# A nanobody against a β-sheet surface of Clostridium HutD

The starting design is a 112-residue nanobody (VHH) that lies across several strands and adjoining loops of the HutD protein from Clostridium.

Target sequence: MKYDINVITKENQITKRWSGGTTTEICIFPKDSNYEDRNFIWRISSANVENEESNFTYLKNIWREIMILDGNIKLIHNDETSINLGKFEKHSFSGQWETRSYGKVTDFNLMVSEKANGNISYIRLNEHTMSEFSLNIKNKRNHKNLSYGFYCYEGNIKVCLDNKSFTLNKNDFFLINLKKGFGSMSLINESDNTAHIVKVKIVYN

Starting nanobody: EVQLVESGGGLVQAGGSLRLSCVASGITISNNVLAWYRQPPGNERDWVATIYKRMTAYADSVKGRFTVSRDNAKNTLYLQMNSLEPEDTATYYCWDRTAGIWGQGTLVTVSS

Modelled complex:
Amino acid sequence: MKYDINVITKENQITKRWSGGTTTEICIFPKDSNYEDRNFIWRISSANVENEESNFTYLKNIWREIMILDGNIKLIHNDETSINLGKFEKHSFSGQWETRSYGKVTDFNLMVSEKANGNISYIRLNEHTMSEFSLNIKNKRNHKNLSYGFYCYEGNIKVCLDNKSFTLNKNDFFLINLKKGFGSMSLINESDNTAHIVKVKIVYN
Amino acid sequence: EVQLVESGGGLVQAGGSLRLSCVASGITISNNVLAWYRQPPGNERDWVATIYKRMTAYADSVKGRFTVSRDNAKNTLYLQMNSLEPEDTATYYCWDRTAGIWGQGTLVTVSS
């Protein structure tokens, strides 16, 4: 199995304040892209929404996958469609839609351009348990690249892959770019506390 | 020389049971992440089960039927396979992920 690994610790993530809260950029691809120029293929962030009422930024040709990490939020798209999201619930929508939100939350957001498809899912890892994930390059289907990400929202875990081991503390992010072959990786919770993890899968050109 | 050697495979009727063994030599496996994989005829290797210390994980297709365990005194990994089905037919491999070493495999054939 061939792959690249990046561990992006909390300390190496950049947080910026805006009028309604803060946003931390967890990971962006390509590395030389930036949010302001909208030239990324995919971007992962977490925001603290501190105002009861907010507007989401218009993002042309960007698809968004959002998950609520804490709190409750109501989203209204185009003054017509309404959805309520609680803790660990997720929703997909276009960055081109006019989106207003009601509620104070911490969220997790995957943004993908037209060159990418992605999804997010929640993993609850109970104390003294482990979870195994199969990795197969065939899961990239017709795309050139396949990446998996694991964000440790709460708790601490060990990630085991081949003969390598990594510790993820609160707010650390583990990224694997799969190049060739198949195998598996373990998420291991040796602690006395539940770990809450967001899993990301991205296929892109 | 470091080796993992599987044994206990064979021919069994559907509904039957087998116990696979994987004996390690040249390394101590007691604190390692250990796994069982299987390769059905004409297919790629699929993950079956993983054990680390007292923690285990299983593929959905084997949950409730297979049990992975370890005897540290014998330096041996086990796979107890119950309620076997024809789709369990495969070559079974043990893997010490921590050491990066595979066994050579043992064939399990489940007849209908």
């Amino acid at each position: 199995m061939k792959y690249d690994i990046n561990v992006i610790t909390k300390e190496n993530q950049i947080t910026k304040r805006w009028s309604g809260g803060t946003t931390t950029e967890i990971c962006i691809f390509p590395k030389d892209s930036n949010y302001e120029d909208r030239n990324f293929i995919w971007r992962i962030s977490s925001a603290n929404v501190e105002n009861e009422e907010s507007n989401f930024t218009y993002l042309k040709n960007i698809w968004r996958e959002i998950m609520i990490l804490d709190g409750n939020i109501k989203l209204i798209h185009n003054d017509e469609t309404s959805i309520n999201l609680g803790k660990f619930e997720k929703h997909s929508f276009s960055g081109q839609w006019e989106t207003r939100s009601y509620g104070k939350v911490t969220d997790f957001n995957l943004m993908v351009s037209e060159k990418a498809n992605g999804n997010i899912s929640y993993i609850r890892l109970n104390e003294h348990t482990m979870s195994e994930f199969s990795l197969n390059i065939k899961n990239k289907r017709n795309h050139k690249n396949l990446s998996y990400g694991f964000y440790c929202y709460e708790g601490n875990i060990k990630v085991c892959l081949d003969n390598k081991s990594f510790t993820l503390n609160k707010n650390d992010f583990f990224l694997i770019n799969l190049k060739k072959g198949f195998g598996s990786m373990s998420l291991i919770n040796e602690s006395d506390n539940t770990a809450h993890i967001v899993k990301v899968k991205i296929v892109y050109n | 020389e470091v080796q993992l050697v599987e044994s206990g495979g064979g021919l069994v009727q559907a509904g039957g049971s087998l116990r696979l063994s994987c004996v390690a030599s040249g390394i101590t496996i007691s604190n390692n992440v250990l796994a069982w994989y299987r390769q059905p005829p004409g297919n790629e290797r699929d993950w079956v089960a993983t054990i680390y210390k007292r923690m285990t994980a299983y593929a959905d297709s084997v949950k409730g039927r297979f049990t992975v365990s370890r005897d540290n005194a014998k330096n041996t990994l086990y796979l107890q396979m119950n309620s076997l089905e024809p789709e369990d037919t495969a070559t079974y491999y043990c893997w010490d992920r921590t050491a990066g070493i595979w066994g050579q495999g043992t064939l399990v054939t489940v007849s209908s």

Numbering runs sequentially along each chain and follows no antibody scheme. Every structure described here, and every gain, loss or tie, is a computed estimate rather than a measurement.

CDR2 supplies much of the interface. Its T50, M55 and A57 gather around target M130, while Y52 hydrogen-bonds to target K158 and E190 and K53 forms a salt bridge with E190. In CDR3, R97 pairs with target E132 and W95 rests against target D162. The framework contributes Y37 and W47, which meet target S184 and E132, respectively. Each variant is made from the incumbent, the best design so far, and all mutations are in the nanobody.

## 1. T98→V

The CDR3 mutation T98→V is inferior by the score. Threonine only grazes target N163, yet with valine the complex cannot be modelled reliably. The two side chains are similar in size, so the lost hydroxyl may matter beside this polar loop. The starting design remains the incumbent.

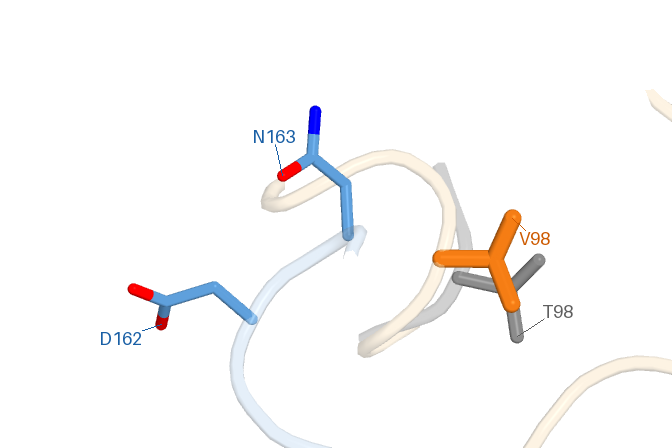
T98→V is shown near target D162 and N163, with the old side chain gray, the new one orange and target residues blue. Each close-up shows one of several predicted models, with close polar atoms joined by dashes; the discussion ignores those that don't recur across predictions.

## 2. A57→G

In CDR2, A57→G is expected to reduce affinity greatly. Alanine lies against target M130, and the glycine variant has no dependable placement. Glycine removes a methyl group and loosens the backbone, either of which could unsettle this interface. The mutation is dropped.

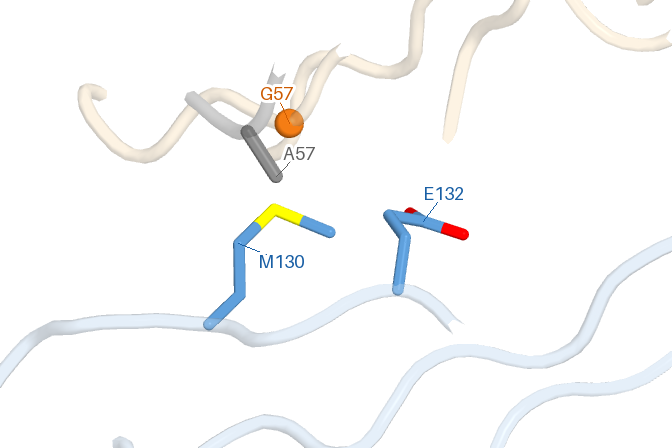
A57→G is shown with target M130 and E132.

## 3. M55→I

M55→I leaves the score essentially unchanged. Both side chains at this CDR2 position cover target H128, T129 and M130, but the branched isoleucine touches E190 in place of I188. The exchange appears even, and methionine stays.

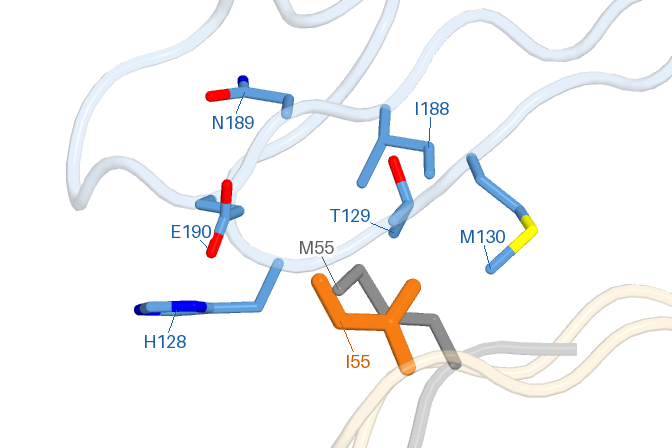
M55→I is shown among target H128, T129, M130, I188, N189 and E190.

## 4. T56→I

The neighbouring mutation T56→I is also neutral by the score. Either residue only brushes target M130, so the added hydrocarbon probably finds little to bury against. The incumbent stands.

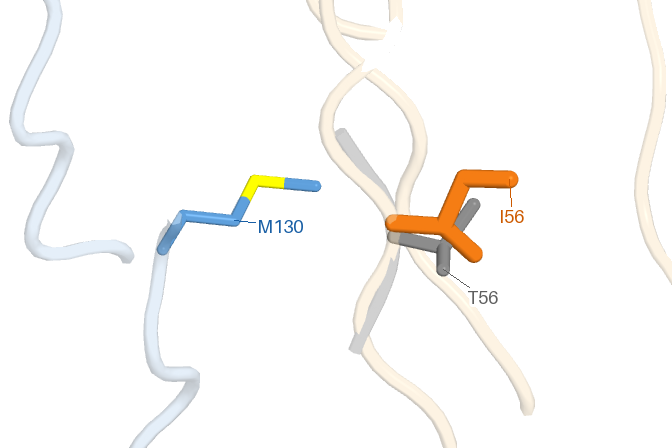
T56→I is shown beside target M130.

## 5. T50→M

T50→M is expected to reduce affinity. Threonine, in CDR2, touches target M130 and hydrogen-bonds to E132. Methionine contacts both and reaches S186, but gives up that bond. Elsewhere, binder Y37 gains a hydrogen bond to target E132 and R97 gains one to the backbone of target S184, while W95 leaves target D162. The longer side chain may shift its neighbours at a net cost, and it is not kept.

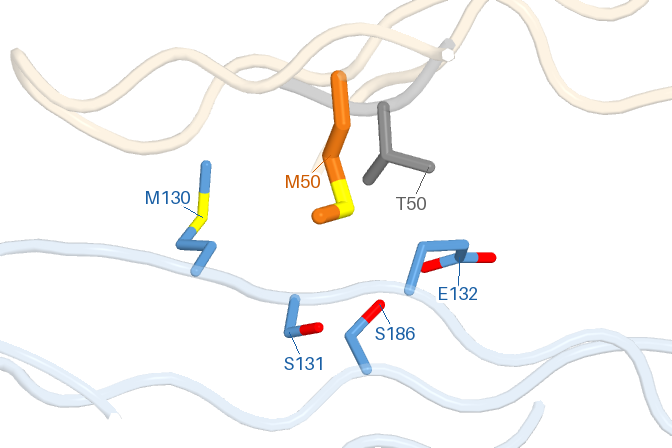
T50→M is shown with target M130, S131, E132 and S186.

## 6. T50→V/Y52→W/R97→E

The variant T50→V/Y52→W/R97→E is superior by the score and becomes the incumbent. In CDR2, V50 fits against target M130 and E132 without threonine's hydrogen bond. W52 gives up tyrosine's bonds to target K158 and E190, but its broader ring covers M130 as well as I188 and E190.

In CDR3, arginine's salt bridge to target E132 and its contacts with C160, L161 and D162 disappear. E97 still hydrogen-bonds to target S184 and S186 and lies against M185, despite sitting near the like charge of E132.

Binder Y37 switches from target S184 to E132 and S134, and M55 reaches target E190. Binder K53 loses its salt bridge, and W95 parts from target D162. Better nonpolar coverage may outweigh the lost ion pairs, but the gain cannot be assigned to any one mutation.

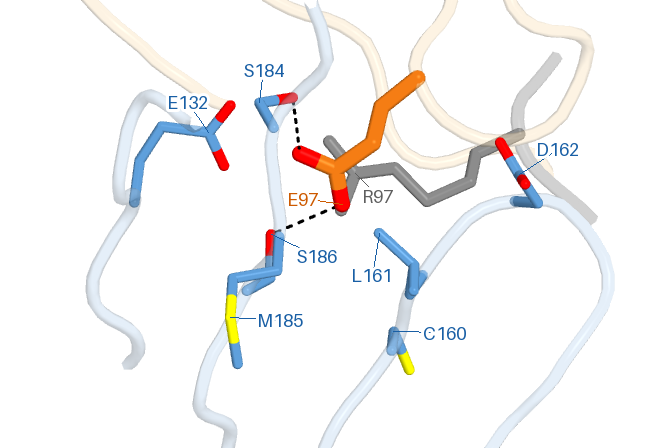
R97→E is shown with target E132, C160, L161, D162, S184, M185 and S186.

## 7. T98→S

By the score, T98→S is inferior to the new incumbent. Threonine lightly touches target D162 and N163. With serine, a hydrogen bond forms between the main chains of residue 98 and target N163, but binder W95 loses contact with target G183. Threonine's methyl group may help shape CDR3, and T98 is retained.

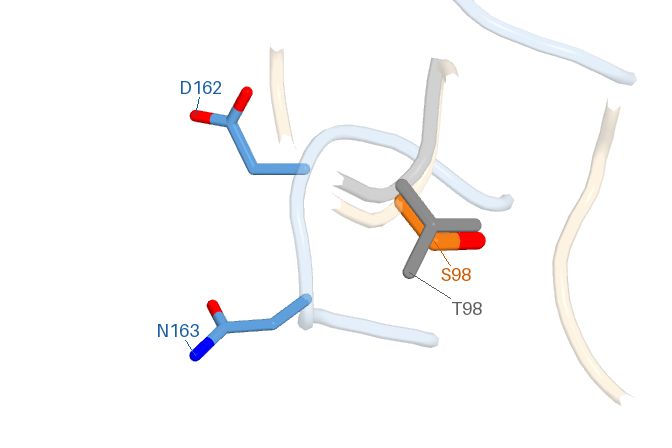
T98→S is shown beside target D162 and N163.

## 8. E97→R

The reversion E97→R is expected to reduce affinity sharply. Glutamate hydrogen-bonds to target S184 and S186, whereas the arginine variant yields no trustworthy arrangement. Charge alone would favor arginine near target E132, but alongside V50 and W52 glutamate is strongly preferred and stays. Perhaps the rearranged interface no longer accommodates the longer side chain.

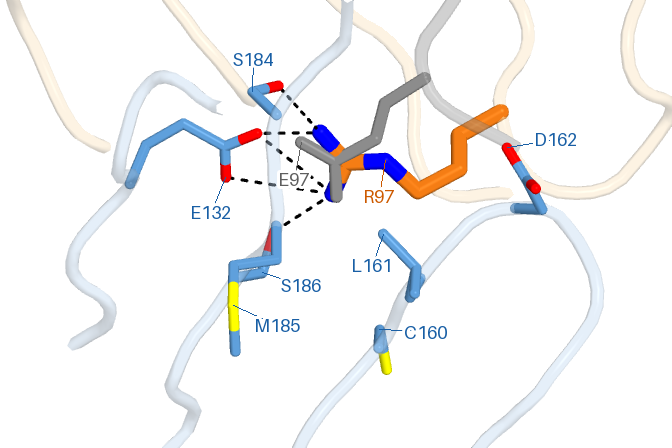
E97→R is shown with target E132, C160, L161, D162, S184, M185 and S186.

## 9. V33→F

In CDR1, V33→F is far inferior by the score and is discarded. Valine sits at the edge of contact with target M130 and S186. A phenyl ring may be too large for that space, although the variant's placement is too uncertain to establish a clash.

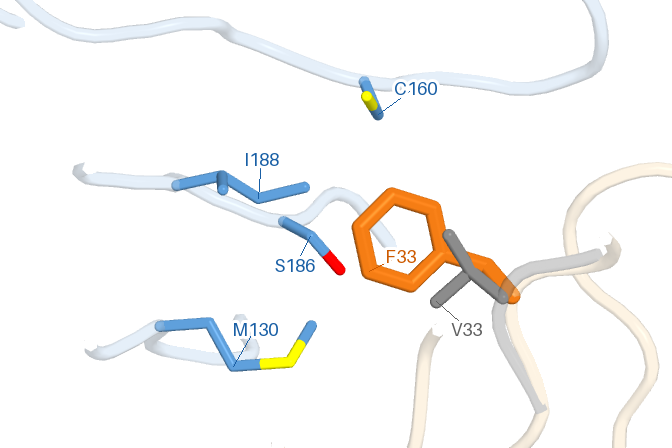
V33→F, laid onto the earlier design's pose, is shown with target M130, C160, S186 and I188.

## 10. V33→N

V33→N is likewise expected to reduce affinity greatly. No reliable model shows what replaces valine's light contacts with target M130 and S186. Asparagine is close to valine in size, so bulk cannot explain both results. The position may need a small, branched, nonpolar residue, and V33 remains.

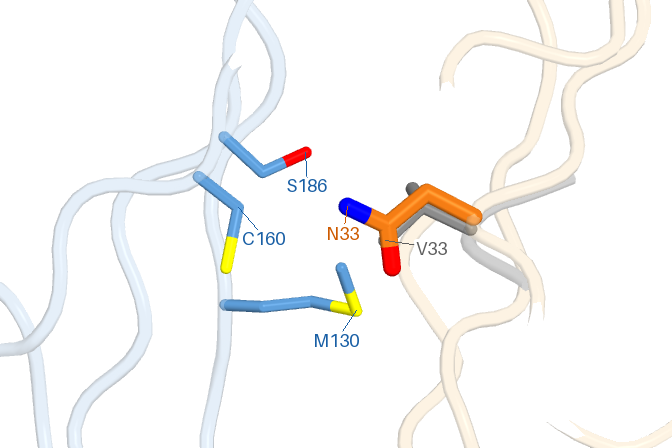
V33→N, laid onto the earlier design's pose, is shown with target M130, C160 and S186.

## 11. T98→R

T98→R proves far inferior by the score. The nanobody adopts a different pose, in which arginine has no lasting partner to replace threonine's faint contacts with target D162 and N163. With valine and serine also disfavored, threonine's combination of branching and hydroxyl may support the loop's shape. The incumbent is unchanged.

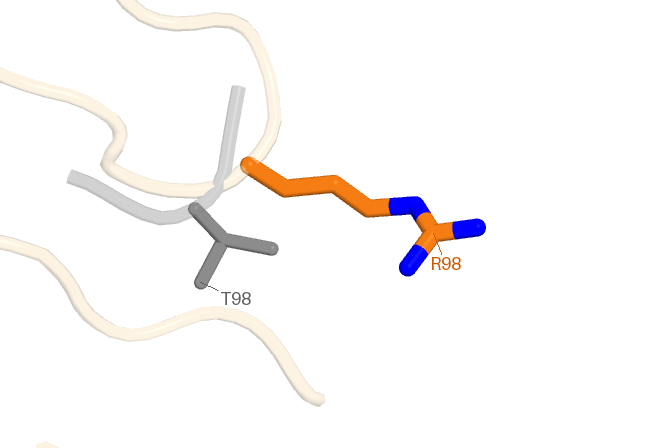
T98→R is shown with the old binder laid onto the new pose and no target residue close enough to draw.

## 12. I51→L

No appreciable change in affinity is expected from I51→L. Both isomers make only marginal contact between CDR2 and target M130. A salt bridge from binder E44 to target K138 disappears without evident cost, suggesting that it contributes little. Isoleucine is kept.

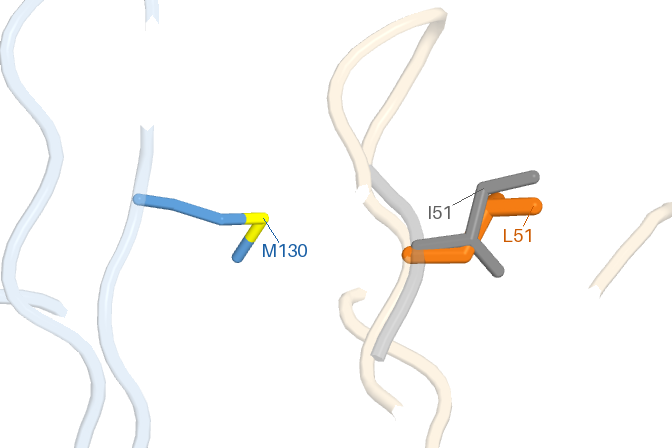
I51→L is shown near target M130.

## 13. V50→R

V50→R is expected to reduce affinity severely. Valine nestles against target M130 and E132, while arginine leaves the binding geometry unresolved. Although E132 offers an opposite charge, the site probably lacks room for a long side chain, consistent with the earlier methionine variant. Valine stays.

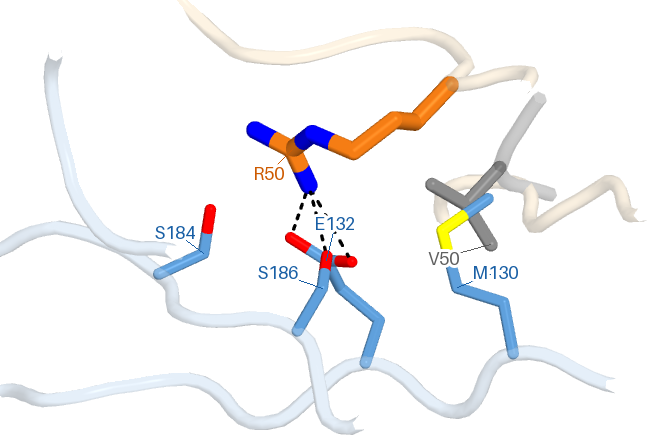
V50→R is shown with target M130, E132, S184 and S186.

## 14. V50→I/W52→Y/E97→S

Together, V50→I/W52→Y/E97→S are far inferior by the score, and none is carried forward. I50 keeps valine's partners, and Y52 keeps tryptophan's while adding hydrogen bonds to target K158 and E190. S97 loses glutamate's bonds to target S184 and S186 and merely skims C160 through N163.

Binder Y37 trades target S134 for S184, binder E44 trades target K138 for N136, and binder M55 leaves target M130. Loss of the anchor at position 97 is a plausible cause, but the three effects are not separated.

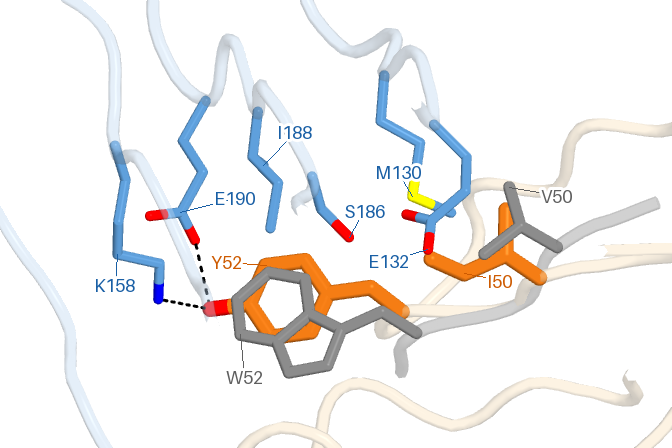
V50→I and W52→Y are shown with target M130, E132, K158, S186, I188 and E190.

## 15. A57→G

Made on the present incumbent, A57→G is expected to enhance affinity and is adopted. Glycine retains only slight contact with target M130, which binder M55 also leaves. In return, binder Y37, W47 and M55 settle against target E132, S131 and N189, respectively. Removing the methyl group may let the framework approach more closely. The same mutation is strongly disfavored in the starting design, so its effect depends on the changes at positions 50, 52 and 97, taken as a group.

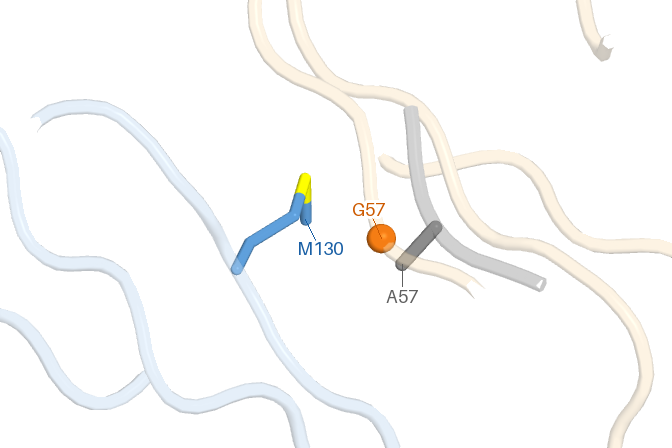
A57→G is shown beside target M130.

## 16. M55→I

M55→I is now superior by the score and gives the new incumbent. Methionine touches target H128, T129, I188, N189 and E190. Isoleucine gives up N189 but recovers M130, and binder V33 gains contact with target C160. This may explain the earlier tie: in the starting design methionine already reaches M130, leaving nothing there for isoleucine to restore.

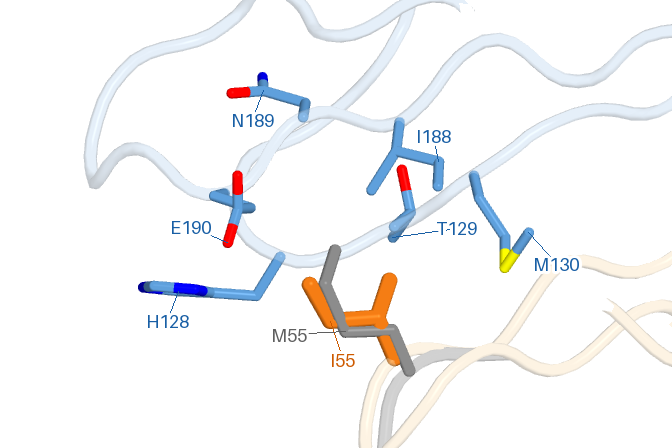
M55→I is shown among target H128, T129, M130, I188, N189 and E190.

## The resulting design

The best design overall carries T50→V/Y52→W/M55→I/A57→G/R97→E and is far superior to the start by the score, with a confidently predicted interface.

Final sequence: EVQLVESGGGLVQAGGSLRLSCVASGITISNNVLAWYRQPPGNERDWVAVIWKRITGYADSVKGRFTVSRDNAKNTLYLQMNSLEPEDTATYYCWDETAGIWGQGTLVTVSS

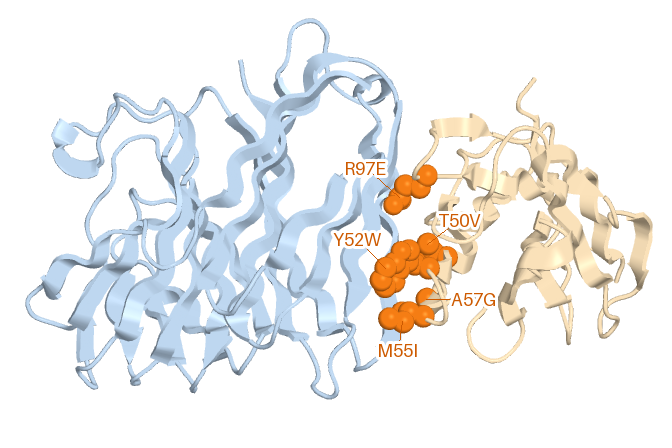
The whole final complex is shown with the target pale blue, the binder pale orange and side chains that differ from the start as orange spheres.

## What this target wants from a binder

The predictions favor nonpolar coverage of target M130 and I188 by CDR2: a compact valine at binder position 50, a broad aromatic ring at 52 and a branched isoleucine at 55. Binder T56 adds a main-chain hydrogen bond to M130. Glycine at 57 is favored alongside V50, W52 and E97, although the individual merits of V50 and W52 over the starting residues remain untested.

On the polar side, the predictions favor glutamate at 97, hydrogen-bonded to target S184 and S186. Binder W95 also bonds to S184. From the framework, Y37 and W47 engage target E132, and W102 rests on target F182. Valine at 33 and threonine at 98 are preferred to every replacement tried, despite their modest contacts.

The predictions disfavor long side chains at 50, bulky or polar ones at 33, and arginine introduced merely because an acidic target residue is nearby. On this surface, close fit and well-placed hydrogen bonds appear to be better guides to predicted affinity than charge pairing.